A helical minibinder against the integrase catalytic domain of human Gypsy retrotransposon integrase-like protein 1

The starting design is a four-helix minibinder of 66 residues, lying across a largely helical surface of the integrase catalytic domain of human Gypsy retrotransposon integrase-like protein 1. All structures and binding outcomes here are computed, with no experimental measurement behind them.

Target sequence: KVENPWSLVTVDLMGPFHTSNRSHVYAIIMTDLFTKWIVILPLCDVSASEVSKAIINIFFLYGPPQKIIMDQRDEFIQQINIELYRLFGIKQIVISHTSGTVNPTESTPNTIKAFLSKHCADHPNNWDDHLSAVSFAFNVTHLEPTKNTPYFQMFSRN

Starting binder sequence: SKLEEILDKAAELLIKYLGEEGLKKVEDGMDYSEVLKIYRKAWKEMTDEEKNVFRELFKVLREEFN

Computed backbone of the complex, before any changes:
Amino acid sequence: KVENPWSLVTVDLMGPFHTSNRSHVYAIIMTDLFTKWIVILPLCDVSASEVSKAIINIFFLYGPPQKIIMDQRDEFIQQINIELYRLFGIKQIVISHTSGTVNPTESTPNTIKAFLSKHCADHPNNWDDHLSAVSFAFNVTHLEPTKNTPYFQMFSRN
Amino acid sequence: SKLEEILDKAAELLIKYLGEEGLKKVEDGMDYSEVLKIYRKAWKEMTDEEKNVFRELFKVLREEFN
């Protein structure tokens, strides 16, 4: 039931990972379920204030979504922004994920989470060096001429 | 590994087309419309062979981790 770009967004917090050479320990992945556009933000700190700042910064860049979807197992993310969601009129949707369940509308976040888990284990000091390449690869698939309308509407109206 | 080789090549291409300054701006959370302009310019300037690096990266990530 996703009708517009950036209206239904998932948020996932990953980590802690080994502290990278750039001092990153966590990553937030946000995904627009309509366009499949993703944002991956490495974080140096997991305090409620730093996670809130990262999410708020994305809202300033893309506008607040109508609904945010979170895994029920991510209680930390659910709690830290309740007031923010109320102030922006954002509906928080908590869903149950079973381990290994693959949903086509949710496959991109799971793919990136699995990749980062392995990549961070293999590259503890520089796992954050390839995040831009990963996000670019996923996001440019939407620049191909095969589908422009929902993608163009999301990016042209900002 | 094949994935690591593709990742390294993709990272090199991003530096080539965005520059270290452009890449840092994208990573530091510049305005979305500016990120889109940077992405579109880089994508337009890349050769088909260079674009295939990112298409293969996307495919391998989907196949290995999905």
């Amino acid at each position: 039931k996703v009708e517009n770009p950036w209206s239904l967004v998932t948020v996932d917090l990953m980590g802690p990972f080994h502290t990278s050479n750039r001092s990153h320990v966590y990553a937030i992945i946000m995904t627009d379920l309509f366009t499949k556009w993703i944002v991956i933000l490495p974080l140096c700190d997991v305090s409620a204030s730093e996670v809130s700042k990262a999410i708020i910064n994305i809202f300033f860049l893309y506008g607040p979504p109508q609904k945010i979807i979170m895994d029920q197992r991510d209680e930390f993310i659910q709690q830290i922004n309740i007031e923010l969601y109320r102030l922006f009129g954002i509906k928080q949707i908590v869903i149950s994920h079973t381990s290994g369940t693959v949903n086509p509308t949710e496959s991109t976040p799971n793919t990136i989470k699995a990749f980062l888990s392995k990549h961070c284990a293999d590259h503890p000091n520089n796992w954050d060096d390839h995040l831009s390449a990963v996000s670019f690869a996923f996001n440019v698939t939407h620049l191909e001429p095969t589908k422009n309308t929902p993608y163009f509407q999301m990016f042209s109206r900002n | 590994s094949k994935l690591e080789e593709i990742l390294d090549k993709a990272a090199e291409l991003l530096i080539k087309y965005l520059g270290e300054e452009g890449l840092k701006k994208v990573e530091d959370g510049m305005d979305y419309s500016e990120v889109l302009k940077i992405y579109r310019k880089a994508w337009k300037e890349m050769t088909d062979e260079e674009k295939n690096v990112f298409r293969e990266l996307f495919k391998v990530l989907r196949e290995e981790f999905n």

The binder's first helix runs past target Phe115, His123 and His130, and its second reaches target Ser132. The third sets aromatic rings against target Trp37, Tyr62 and Phe136, while the fourth covers a nonpolar patch around target Phe115, Ala137 and Phe138. Every replacement below is made in the binder.

The first mutant, p.Leu23Trp, alters a second-helix leucine that only grazes target Ser132. The replacement is predicted to be detrimental to binding and is dropped. The tryptophan finds no steady partner, and binder Glu27 loses its salt bridge to target Arg22, suggesting that the bulky ring disturbs its surroundings.

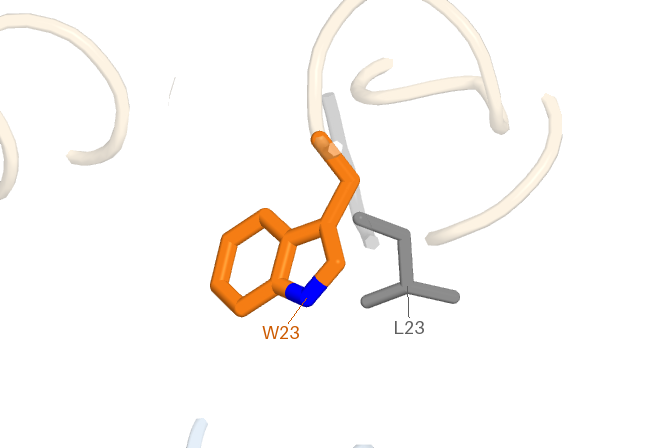
The p.Leu23Trp site, with the old binder laid onto the new pose, shows the old side chain in gray and the new in orange; target residues, blue in other close-ups, are too distant to be drawn. Only one of the repeated predictions is pictured each time, with dashes for its possible hydrogen bonds; the text follows the consensus of the predictions, so the two can differ.

In the first helix, p.Ala11Tyr enlarges a residue that brushes target His130 and Ala133. Next to the starting design, this mutant is expected to bind about equally well, so alanine stays. The ring lies against target Asp129 and His130, but binder Glu4 and Asp8 lose hydrogen bonds to target histidines, perhaps cancelling the gain.

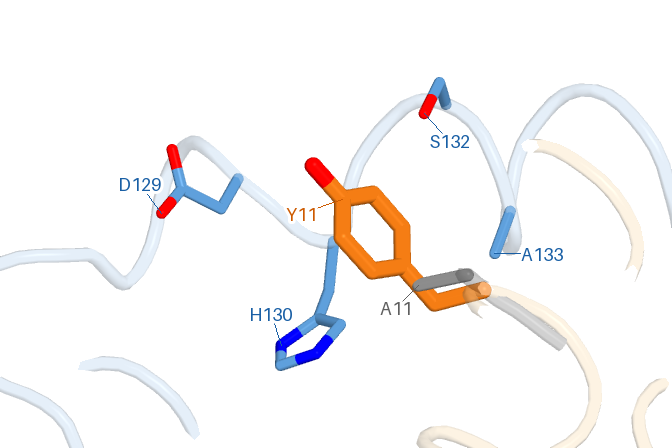
The p.Ala11Tyr site with target Asp129, His130, Ser132 and Ala133.

The next mutant combines p.Leu23Tyr, near target Ser132, with p.Phe58Ile, p.Leu61Val and p.Arg62Tyr, at fourth-helix positions that all touch target Phe138. With these present, the binder's hold is predicted to loosen, and none is kept. Binder Tyr23 hydrogen-bonds to target His130, and binder Tyr62 to target Thr108 and His142, but the shorter Val61 no longer reaches target Val134. Poorer packing may outweigh the polar gains, though no replacement can be singled out.

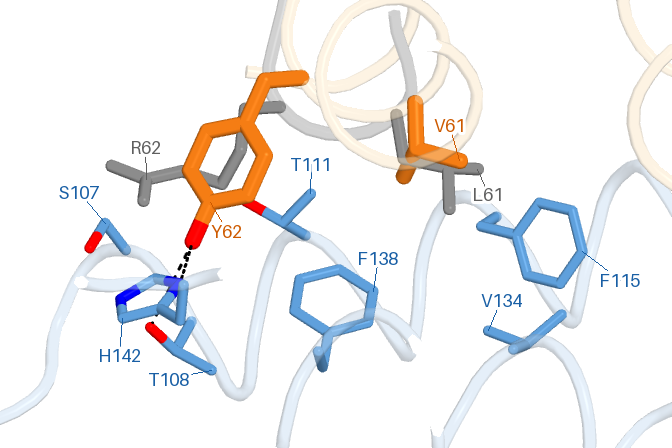
The p.Leu61Val and p.Arg62Tyr sites with target Thr108, Phe115, Val134, Phe138 and His142.

Near the end of the fourth helix, p.Phe65Ile removes a ring resting on target Thr111, Ala114, Phe115 and Lys118. In the prediction, this mutant falls far short of the starting design and is set aside. Isoleucine keeps these neighbors except Lys118, and binder Leu3 parts from target Phe115. A short side chain branched at its beta carbon probably fits this helical site poorly.

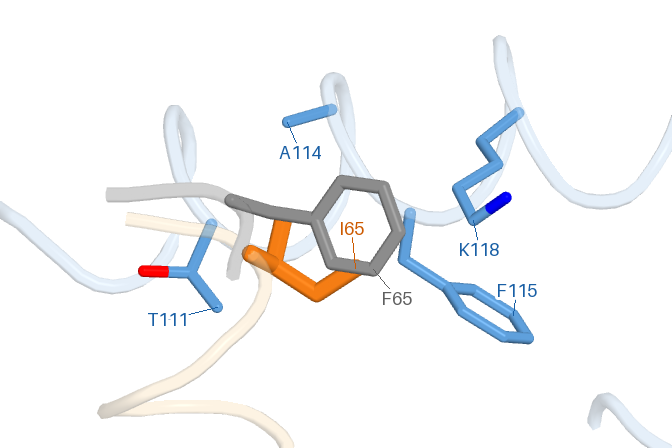
The p.Phe65Ile site with target Thr111, Ala114, Phe115 and Lys118.

A turn earlier, p.Arg62Met changes an arginine lying against target Phe138. For predicted binding, the replacement is slightly beneficial, and it is carried forward. Methionine touches target Thr111 as well as Phe138, and that extra packing may explain the small gain.

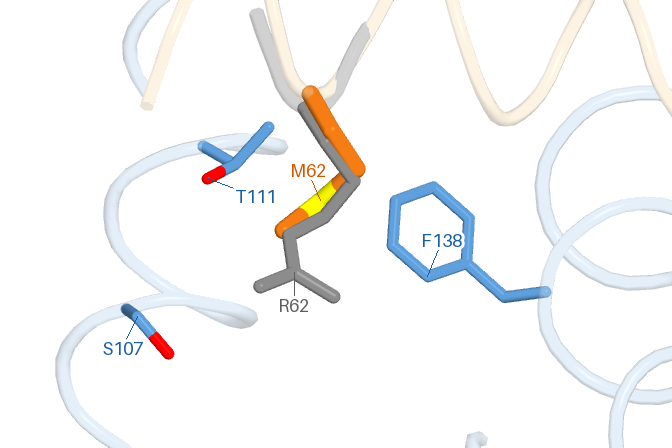
The p.Arg62Met site with target Ser107, Thr111 and Phe138.

In the third helix, p.Val35Ile lengthens a side chain touching target Trp37. Applied to the best design so far, it is predicted to be neutral and is not retained. Isoleucine meets the same tryptophan, so the extra carbon seems to add little.

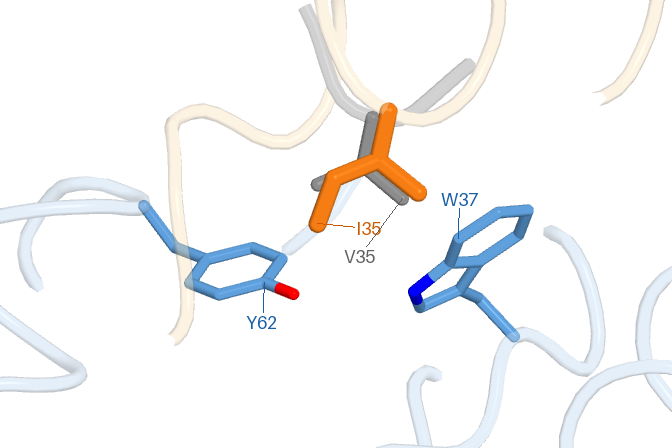
The p.Val35Ile site with target Trp37 and Tyr62.

Another mutant joins p.Tyr32Phe, p.Tyr39Phe, p.Phe58Leu and p.Phe65Ile. Both third-helix tyrosines touch target Trp37, while binder Phe58 meets target Phe138 and binder Phe65 meets target Phe115. Beside the best design so far, this mutant is expected to bind far worse, and it is discarded. It cannot be placed reliably on the target, so contacts offer no explanation. The isoleucine at position 65, unfavorable on its own, plausibly contributes.

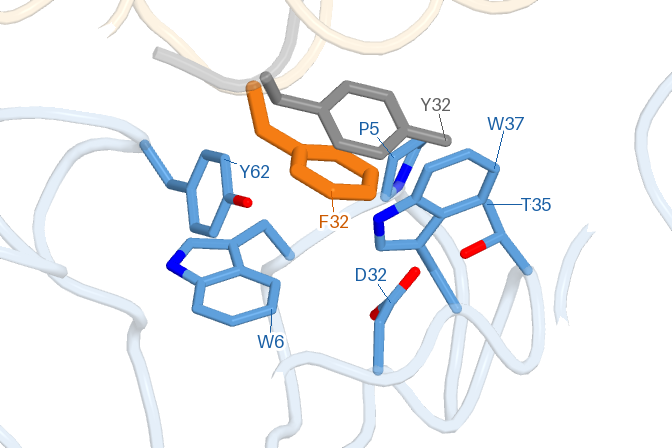
The p.Tyr32Phe site with target Pro5, Trp6, Trp37 and Tyr62.

The replacements p.Ala11Asp, p.Val35Ile, p.Phe58Val and p.Met62Arg come together. Beforehand, the alanine skims target His130, the valine touches target Trp37, and the phenylalanine and methionine share target Phe138. With this set, the binder's hold is predicted to tighten, making it the best design so far. Binder Asp11 takes over from Asp8 in hydrogen-bonding to target His130, and binder Val58 sits against target Ala137 and Phe138. The restored arginine makes only glancing contact. Since isoleucine alone is neutral and methionine slightly preferred earlier, the aspartate and the compact valine are the likelier contributors, though neither is isolated.

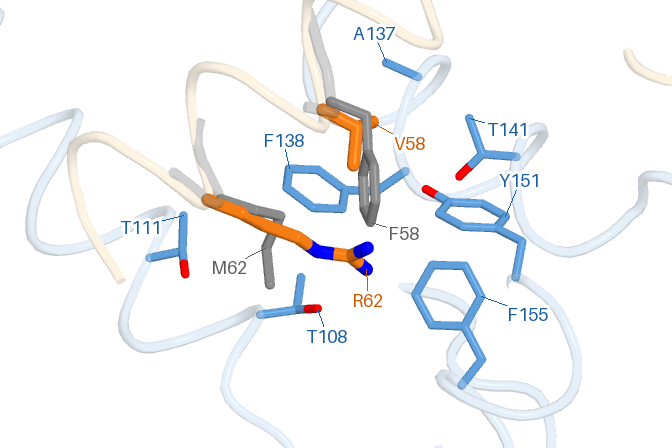
The p.Phe58Val and p.Met62Arg sites with target Thr108, Thr111, Ala137, Phe138 and Thr141.

In the second helix, p.Glu27Gln removes the charge from a residue hydrogen-bonded to target Ser132. The modelled mutant slightly underperforms the best design so far, and glutamate stays. Glutamine bonds instead to the backbone of target Asp129, while binder Tyr32 and Ile35 leave target Trp37. The amide, able to donate a hydrogen bond, may favor a slightly different seating.

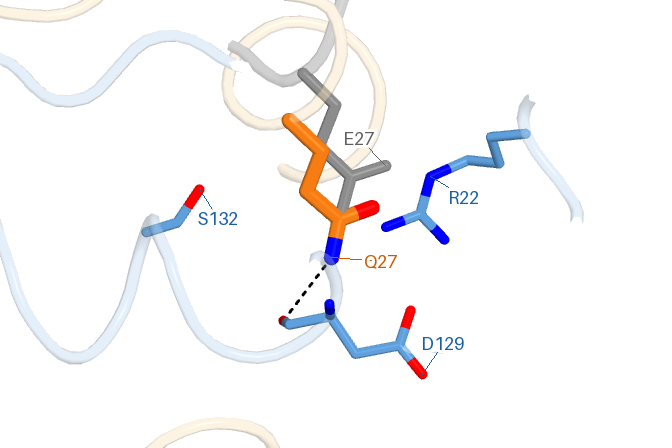
The p.Glu27Gln site with target Arg22, Asp129 and Ser132, the old binder laid onto the new pose.

The replacement p.Leu57Phe puts a ring where a fourth-helix leucine touches target Ala137. For computed binding it is neutral, and leucine remains. Phenylalanine also reaches target Ala133 and Val134, but binder Leu61 loses target Val134, so packing appears merely to be redistributed.

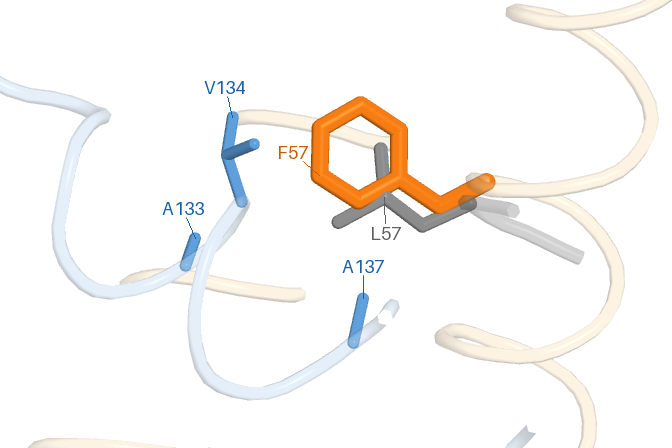
The p.Leu57Phe site with target Ala133, Val134 and Ala137.

In the loop before the third helix, p.Asp31Pro alters a residue in faint contact with target Leu61. It is predicted to be slightly beneficial and joins the best design so far. Proline rests against that leucine. Its nonpolar ring probably suits this neighbor better than a carboxylate does, and may also stiffen the loop.

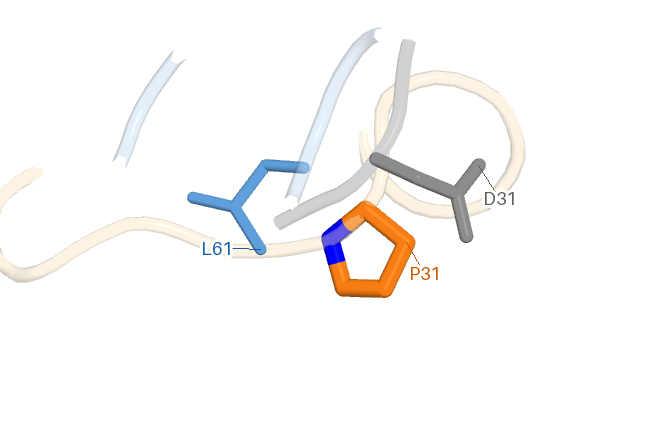
The p.Asp31Pro site with target Leu61.

The following mutant carries p.Glu27Asp, p.Tyr32Phe, p.Val58Ile and p.Phe65Leu, at positions facing target Ser132, Trp37, Phe138 and Phe115, respectively. It is expected to bind about as well as the best design so far and is not adopted. Binder Asp27, Phe32 and Ile58 keep their predecessors' main contacts, while Leu65 trades target Phe115 and Lys118 for Thr105 and Thr111. A ring at position 65 thus seems dispensable in this setting, perhaps because leucine suits a helix better than isoleucine does, although the other replacements could mask a cost.

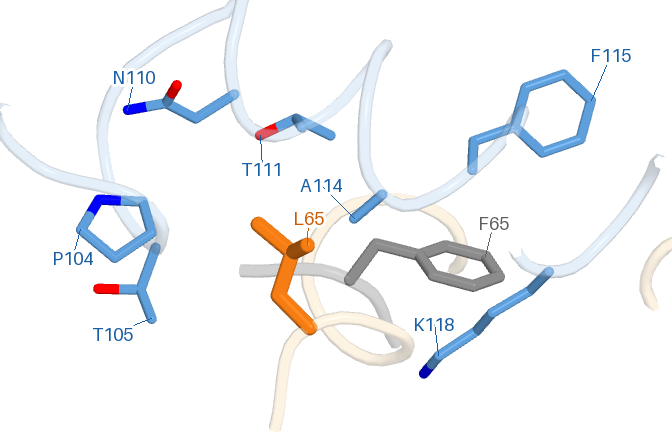
The p.Phe65Leu site with target Thr105, Thr111, Ala114, Phe115 and Lys118.

Next come p.Glu4Gln, p.Asp11Ala, p.Trp43Arg and p.Val58Phe together. The original acids hydrogen-bond to target His123 and His130, the tryptophan covers target Phe136 and Val140, and the valine meets target Ala137 and Phe138. With these replacements, the predicted hold loosens greatly, and all are dropped. The binder shifts, with its Gln4 moving to target Phe115 and Lys118, its Phe58 moving to target Val140 and Thr141, and its Arg43 lacking a stable partner. Losing both the histidine bonds and a broad nonpolar ring is a plausible cause, but the effects cannot be separated.

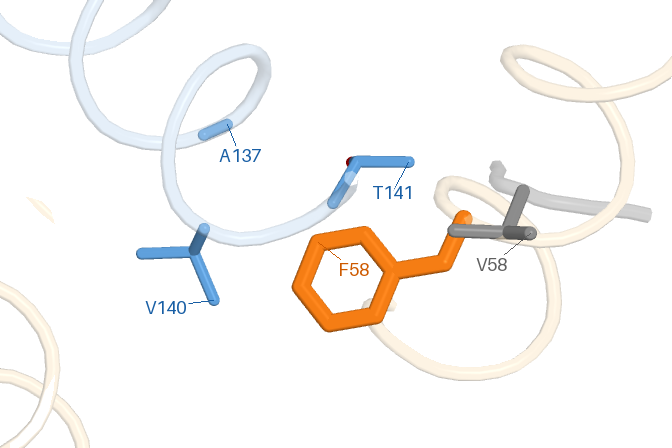
The p.Val58Phe site with target Ala137, Val140 and Thr141, the old binder laid onto the new pose.

At the binder's C-terminus, p.Asn66Gln extends a residue that skirts target Thr105, Glu106 and Thr111. The mutant is predicted to perform like the best design so far, and asparagine stays. Glutamine hydrogen-bonds to target Ser107, but such a bond at a chain end probably gains little over bonding to water.

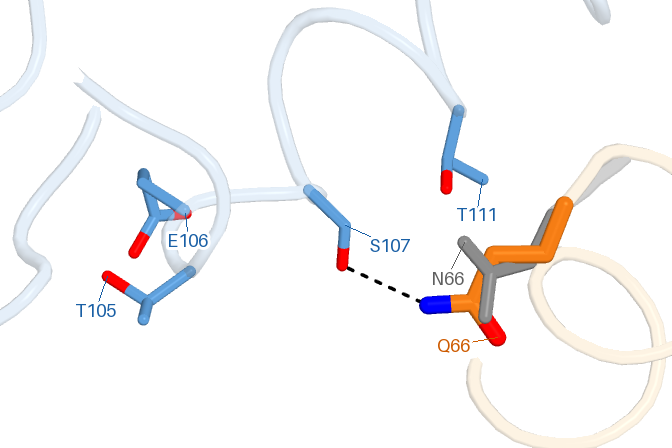
The p.Asn66Gln site with target Thr105, Glu106, Ser107 and Thr111.

In the third helix, p.Tyr39Trp enlarges a ring lodged among target Trp37, Phe136, Asn139 and Val140. For modelled binding the replacement is detrimental, so tyrosine is kept. Of those target neighbors, tryptophan retains only Phe136, adding Ser135, and binder Glu27 loses its bond to target Ser132. The larger ring seems unable to occupy the same niche.

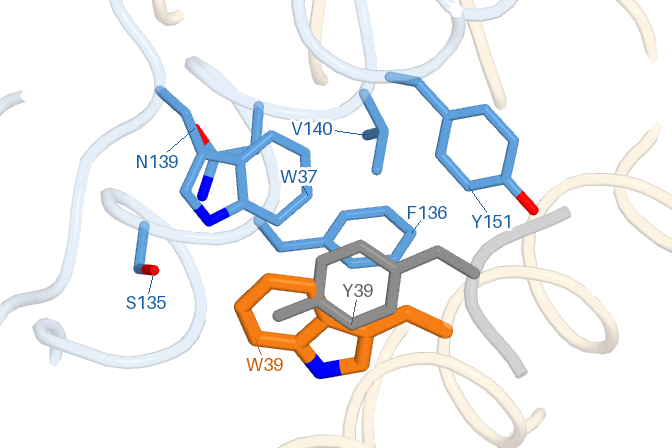
The p.Tyr39Trp site with target Trp37, Ser135, Phe136, Asn139 and Val140.

The replacement p.Leu61Met changes a fourth-helix leucine nestled among target Phe115, Val134 and Phe138. It is predicted to be neutral and is not carried forward. Methionine preserves those contacts and adds target Thr111, apparently filling the space about as well.

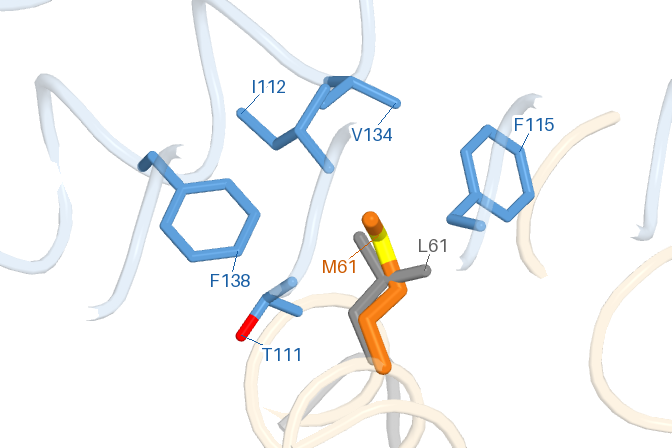
The p.Leu61Met site with target Thr111, Phe115, Val134 and Phe138.

In the first helix, p.Leu3Met alters another leucine touching target Phe115. Compared with the best design so far, this mutant is expected to bind about equally well, and leucine stays. Methionine meets the same ring, suggesting that either nonpolar chain serves.

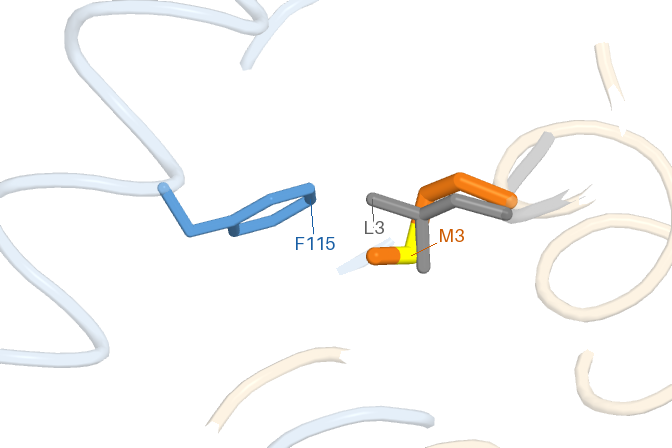
The p.Leu3Met site with target Phe115.

The best design overall differs from the start by p.Ala11Asp, p.Asp31Pro, p.Val35Ile and p.Phe58Val. It is predicted to bind far better than the starting design, and its interface is modelled with confidence.

Final binder sequence: SKLEEILDKADELLIKYLGEEGLKKVEDGMPYSEILKIYRKAWKEMTDEEKNVFRELVKVLREEFN

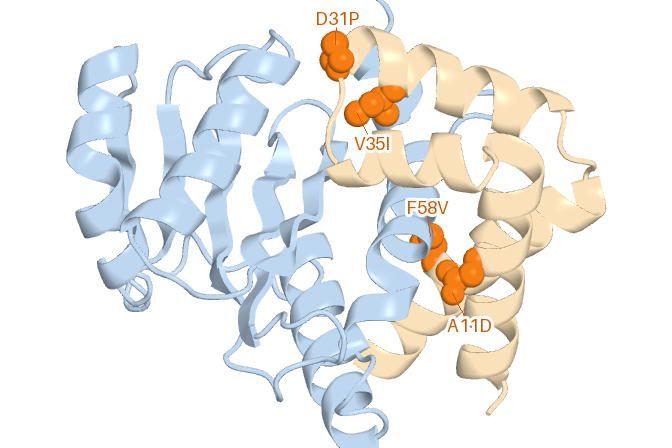
The whole final complex, with the target in pale blue, the binder in pale orange and side chains that differ from the start as orange spheres.

The predictions favor a binder that covers this target's exposed aromatic residues with well-fitted nonpolar side chains. Binder Leu3, Leu7, Leu61 and Phe65 surround target Phe115; binder Leu14, Tyr39, Trp43 and Phe54 cover target Phe136; and binder Tyr32, Ile35 and Leu36 meet target Trp37. Leucine or methionine serves at binder positions 3 and 61. A compact valine at 58 belongs to the favored combination, and proline at 31 helps slightly. Acidic side chains at binder positions 4, 11 and 27 supply hydrogen bonds to target His123, His130 and Ser132, respectively.

The predictions disfavor tryptophan at binder positions 23 and 39, glutamine at 27 slightly, and isoleucine at 65 strongly. Arginine at 43 and valine at 61 warrant caution, although they appear only alongside other replacements. Added bulk or a new hydrogen bond often brings no predicted gain, particularly when it displaces contacts the binder already makes.